# Nanobody design against a Comatulida fatty acid-binding protein-like target

The starting design was a nanobody modelled against a fatty acid-binding protein-like sequence from Comatulida. All structures and binding effects here were computed, and none should be taken as a measurement.

Target: MAKVNLSGRYVLDKSENFEAFLKALNVGIIHRKMAGKVTPTVEIEQNGDTIVIKTSTTLKNQHQKFKIGEEFMSNITWGERDSRVRAYWEGERLVISPVEDDEDLPTITREIIDGKLVLTQQIRNVVAKRYFVSC

Starting nanobody: DVQLVESGGGVVQPGGSLRLSCVASGYTFFIYVRGWYRQAPGKEREKVAHIYSNGNTYYADSAKGRFTISRDESKNTVYLQMNSLRPEDTAAYYCRAREIILGGDYWGQGTLVTVSS

Numbering runs sequentially along each chain, not by an antibody scheme. The nanobody's CDR1 lay against the target's helical His31 and Met34, while CDR2 met loop residues Asn26 and Glu80. CDR3 set hydrophobic side chains against the target's Val27, Val38 and Leu59 to Gln62. Each step was compared with the baseline, the best design so far.

## 1. Positions 31 and 103

The first step changed isoleucine 31 to valine and glycine 103 to tryptophan. Ile31 had grazed target His31, and Gly103 had made a backbone hydrogen bond to target Asn75. Predicted affinity was about unchanged, so the baseline stayed. The pose shifted, with Trp103 against target Phe21, Leu22 and Leu25. This hydrophobic packing may have offset lost salt bridges to target Glu80 and Asp82.

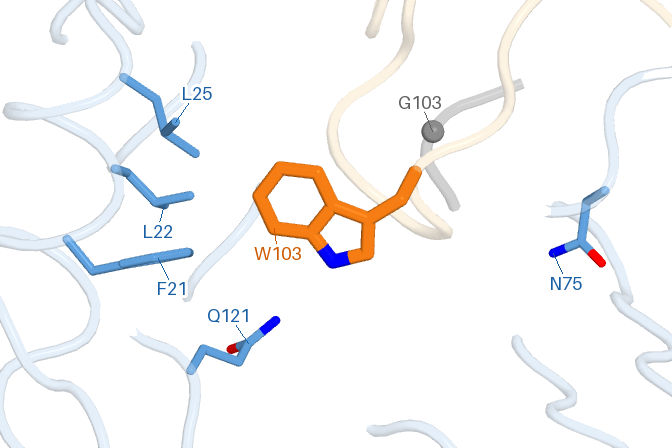
Glycine 103 to tryptophan (old residue gray, new orange), with target Phe21, Leu22, Leu25 and Asn75 in blue. Each close-up shows one of several predicted models, with close polar atoms joined by dashes; some don't hold up in repeat predictions, and the text doesn't count them.

## 2. Position 30

Phe30 rested on target Met34 and Leu59. Changing phenylalanine 30 to serine was strongly disfavored by the calculation. No reliable pose emerged, probably because small, polar serine could not cover this greasy patch.

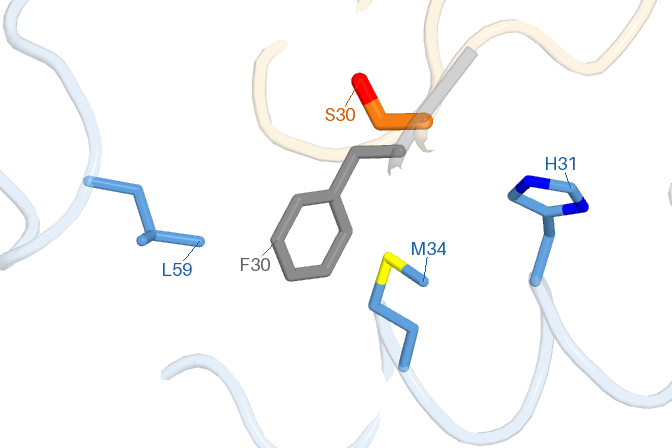
Phenylalanine 30 to serine, with target Met34 and Leu59.

## 3. Positions 29 and 103

Phenylalanine 29 to tyrosine was paired with glycine 103 to lysine. Phe29 had touched target Met34 and Gly103 target Asn75. The variant was predicted to bind far more weakly. Without a dependable pose, neither mutation could be singled out.

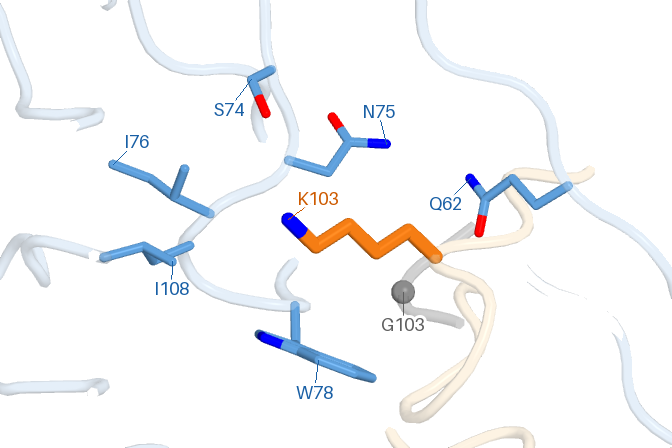
Glycine 103 to lysine, with target Gln62, Asn75 and Trp78.

## 4. Positions 52 and 105

This step changed tyrosine 52 to proline and aspartate 105 to leucine. Tyr52 had contacted target Asn26 and Glu80, while Asp105 sat near the like-charged target Asp82. The pair was predicted to be harmless but brought no gain, and was not kept. Pro52 still touched Asn26, and binder Tyr58 gained a hydrogen bond there. Relieved charge repulsion may have balanced the lost Glu80 contacts.

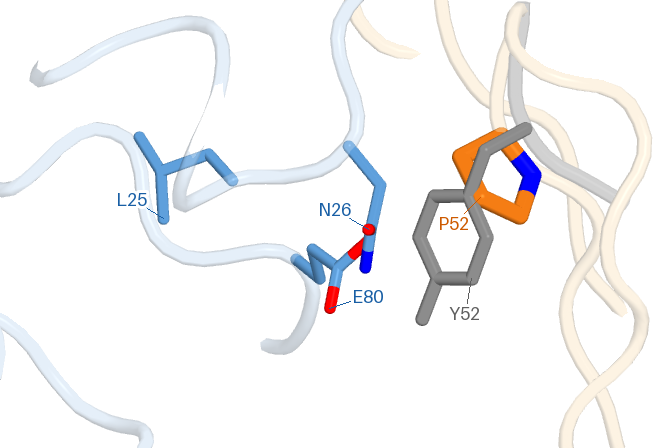
Tyrosine 52 to proline, with target Asn26 and Glu80.

## 5. Positions 32 and 105

Tyrosine 32 to leucine came with aspartate 105 to glutamate. Tyr32 had leaned on target Val27 and hydrogen-bonded to the backbone of target Trp78; Asp105 neighbored target Asp82. Predicted affinity decreased sharply, and the binder could not be placed reliably. Leucine's missing hydroxyl or glutamate's longer acidic reach might have been responsible.

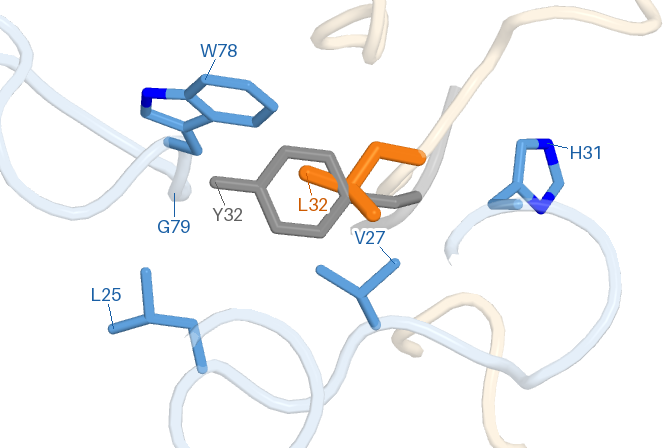
Tyrosine 32 to leucine, with target Val27 and Trp78.

## 6. Positions 29 and 101

The mutations were phenylalanine 29 to leucine and isoleucine 101 to methionine. Phe29 had contacted target His31 and Met34, and Ile101 target Val38, Leu59 and Lys60. This design was predicted to bind more weakly. Leu29 preserved the old contacts, whereas Met101 moved to target Phe18 and Ala35, suggesting, without proving, that methionine fitted less well.

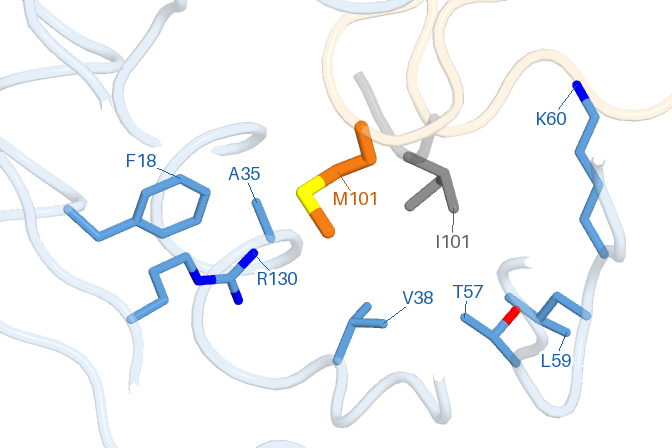
Isoleucine 101 to methionine, with target Phe18, Ala35, Val38 and Leu59.

## 7. Position 103

Gly103, whose backbone bonded to target Asn75, was changed alone: glycine 103 to histidine. The mutation was predicted to be very harmful and left the pose uncertain. The original arrangement may have had little room here, since even the tolerated tryptophan came with a shifted pose.

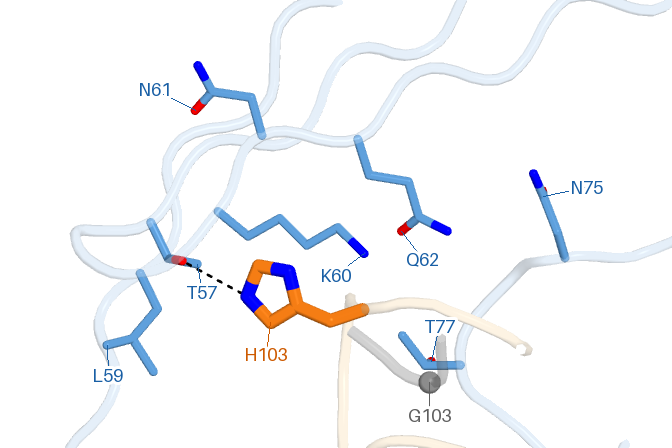
Glycine 103 to histidine, with target Asn61, Gln62 and Asn75.

## 8. Position 52

Tyrosine 52 to arginine replaced the ring touching target Asn26 and Glu80. The calculation heavily disfavored it and gave no trustworthy pose, although arginine could in principle pair with glutamate. Losing tyrosine seemed an incomplete explanation, given the proline variant; a long, charged side chain may have fitted poorly.

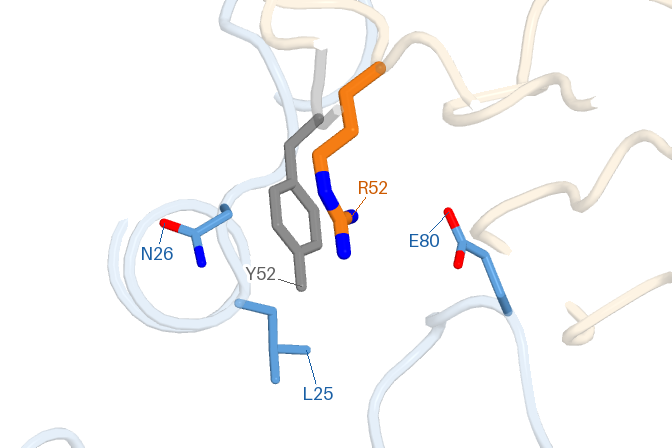
Tyrosine 52 to arginine, with target Asn26 and Glu80.

## 9. Position 101

Isoleucine 101 to leucine altered only the branching of the side chain against target Val38, Leu59 and Lys60. Predicted affinity decreased. Leu101 lost Lys60, and binder Arg98 lost its salt bridge to target Asp82. Shape apparently mattered here as well as hydrophobicity.

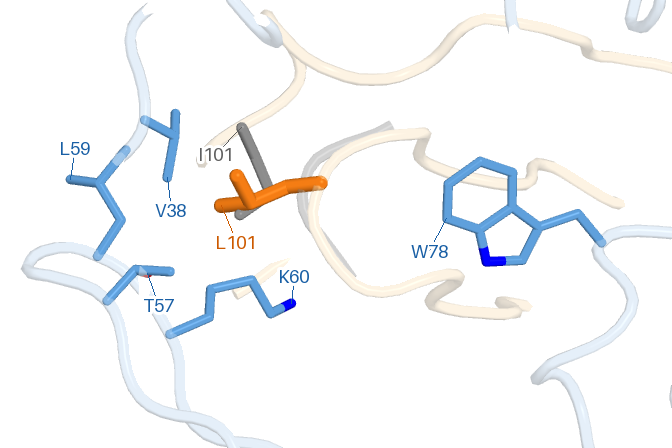
Isoleucine 101 to leucine, with target Val38, Leu59 and Lys60.

## 10. Positions 53 and 101

Serine 53 to leucine accompanied isoleucine 101 to glycine. Ser53 had hydrogen-bonded to the backbone of target Gly28, and Ile101 had covered target Val38 and Leu59. Binding was predicted to be much weaker, with no settled pose. Losing either the hydroxyl or the hydrophobic side chain could have contributed.

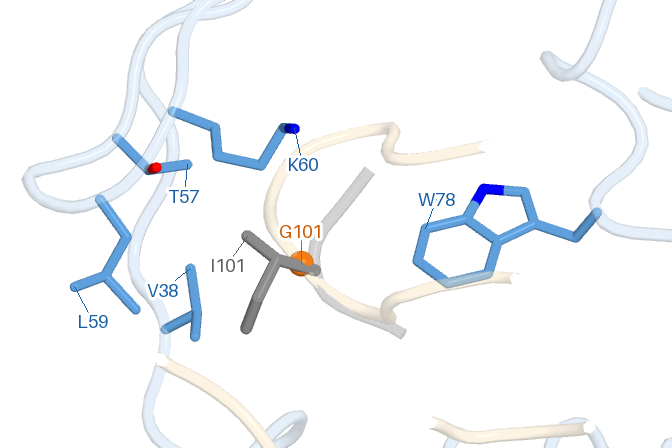
Isoleucine 101 to glycine, overlaid on the baseline pose, with target Val38, Leu59 and Lys60.

## 11. Positions 58 and 104

This step changed tyrosine 58 to asparagine and glycine 104 to asparagine. Tyr58 had no consistent partner, and Gly104 only brushed target Asn75. The variant was predicted to bind more tightly and became the baseline. Asn104 hydrogen-bonded to target Gln62 and the backbone of target Asn61, while Asn58 hardly reached the target. An amide suited that polar strand and probably helped, though neither mutation was tested alone.

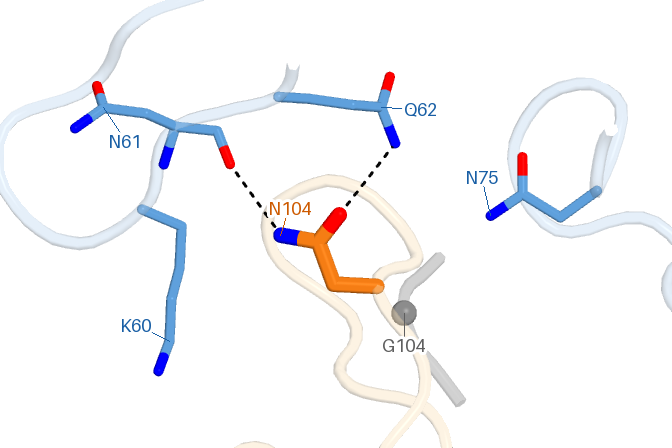
Glycine 104 to asparagine, with target Asn61, Gln62 and Asn75.

## 12. Positions 31 and 58

Isoleucine 31 to serine was combined with asparagine 58 to lysine. Ile31 now had a backbone hydrogen bond to target His31, and Asn58 lightly touched target Glu80 and Asp104. The pair was predicted to be severely harmful. No credible pose remained, and the old contacts did not explain why.

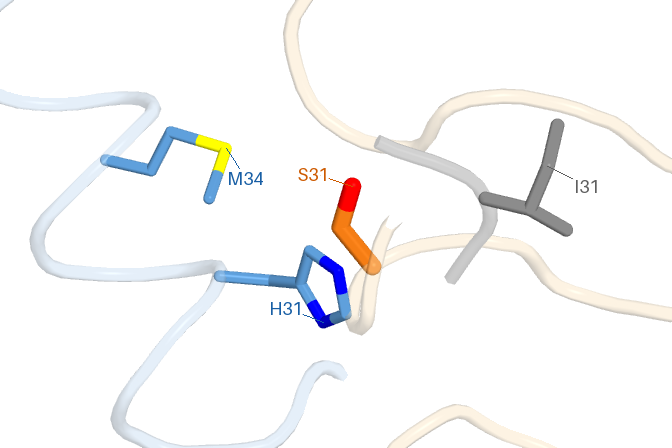
Isoleucine 31 to serine, overlaid on the baseline pose, with target His31 and Met34.

## 13. Positions 29 and 52

Phenylalanine 29 to leucine returned, alongside tyrosine 52 to isoleucine. Phe29 had contacted target His31 and Met34, and Tyr52 target Asn26 and Glu80. Predicted affinity decreased steeply. Leu29 again kept its contacts, but Ile52 scarcely reached Asn26, and binder Asn54 and Asn56 lost their hydrogen bonds to it. Weakened CDR2 contact was a plausible cause, since the tolerated proline variant had retained its Asn26 packing.

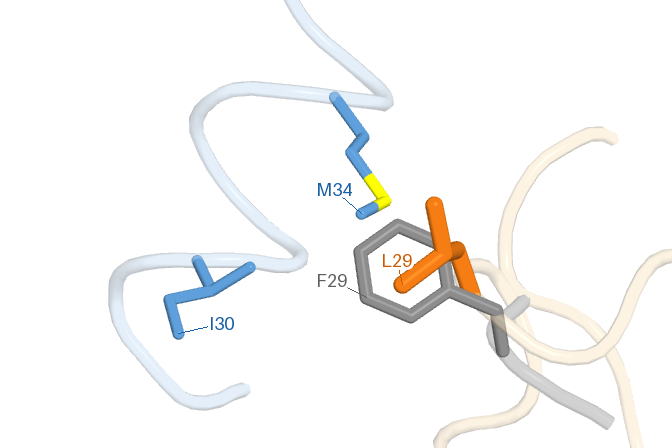
Phenylalanine 29 to leucine, with target Ile30 and Met34.

## 14. Positions 53 and 98

Serine 53 to leucine was tried with arginine 98 to glutamine. Ser53 had bonded to target Gly28, while Arg98 contacted target Asn75 and Gly79 and formed a salt bridge with target Asp82. The calculation strongly disfavored the pair and could not place it with confidence. Removing a hydroxyl and a complementary charge may both have hurt.

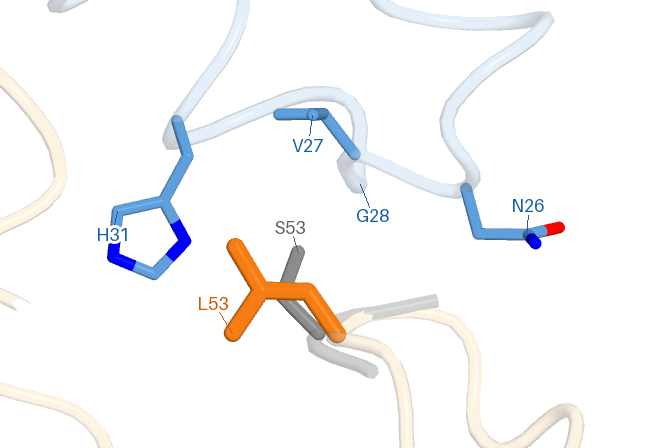
Serine 53 to leucine, overlaid on the baseline pose, with target Gly28 and His31.

## 15. Position 102

Leu102 nestled among target Thr55, Thr57, Lys60, Asn61 and Gln62. With leucine 102 to tyrosine, the binder was predicted to bind far more weakly. Tyr102 reached target Trp78 but lost Lys60, Asn61 and the backbone hydrogen bond to Gln62. The larger ring probably pushed the loop off the strand.

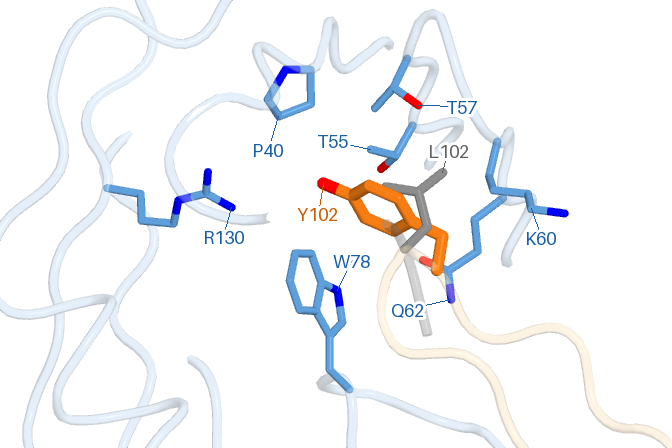
Leucine 102 to tyrosine, with target Thr55, Thr57, Gln62 and Trp78.

## 16. Position 100

Isoleucine 100 to valine shortened a side chain touching target Val27, His31, Met34, Ala35 and Trp78. It was predicted to be helpful and joined the baseline. Val100 kept Val27, His31 and Ala35, and binder Asn58 gained a hydrogen bond to target Glu80, although hydrogen bonds elsewhere disappeared. Valine may have eased crowding, but the contacts gave no clear explanation.

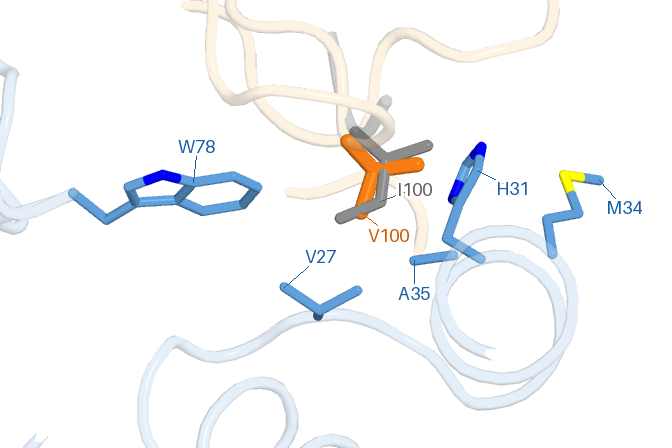
Isoleucine 100 to valine, with target Val27, His31, Met34 and Ala35.

## 17. Positions 31 and 102

Isoleucine 31 to glycine came with leucine 102 to phenylalanine. Ile31 had skimmed target His31, and Leu102 had lain along target Lys60 to Gln62. Predicted affinity decreased greatly, and no reliable pose was found. This echoed the earlier aromatic at 102, though glycine might also have loosened CDR1.

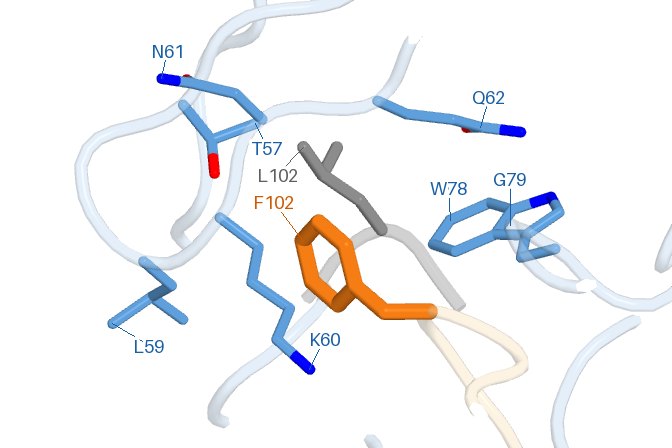
Leucine 102 to phenylalanine, with target Thr57, Lys60 and Gln62.

## What the target wants

The best design came from step 16 and carried Asn58, Val100 and Asn104. It was predicted to bind far more tightly than the start, with a confidently modelled interface.

Final nanobody: DVQLVESGGGVVQPGGSLRLSCVASGYTFFIYVRGWYRQAPGKEREKVAHIYSNGNTNYADSAKGRFTISRDESKNTVYLQMNSLRPEDTAAYYCRAREVILGNDYWGQGTLVTVSS

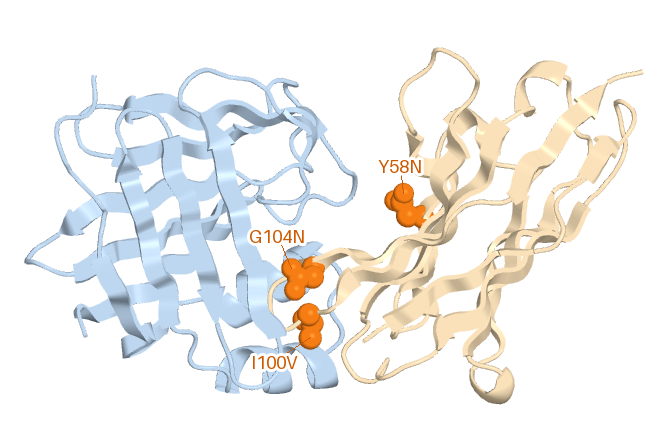
The final complex, with the target pale blue, the binder pale orange and mutated side chains as orange spheres.

The predictions favored a closely fitted aliphatic CDR3: Val100 against the target's helices, Ile101 against target Val38 and Leu59, and Leu102 along the strand bearing target Gln62. Beside them, they favored glycine at binder position 103 and hydrophobic bulk at 30, covering target Met34 and Leu59.

Around this core, the favored design offered polar partners: Asn104 for target Asn61 and Gln62, Tyr52 and Asn58 for target Glu80, and Arg98 for the backbone of target Trp78 and Gly79. Both asparagines arrived together, so their individual value remained uncertain.

The calculations argued against serine at binder position 30, arginine at 52, leucine at 101, tyrosine at 102 and histidine at 103. Replacing Phe29, Tyr32, Ser53 or Arg98 was also disfavored, but only in paired mutations, making those weaker warnings.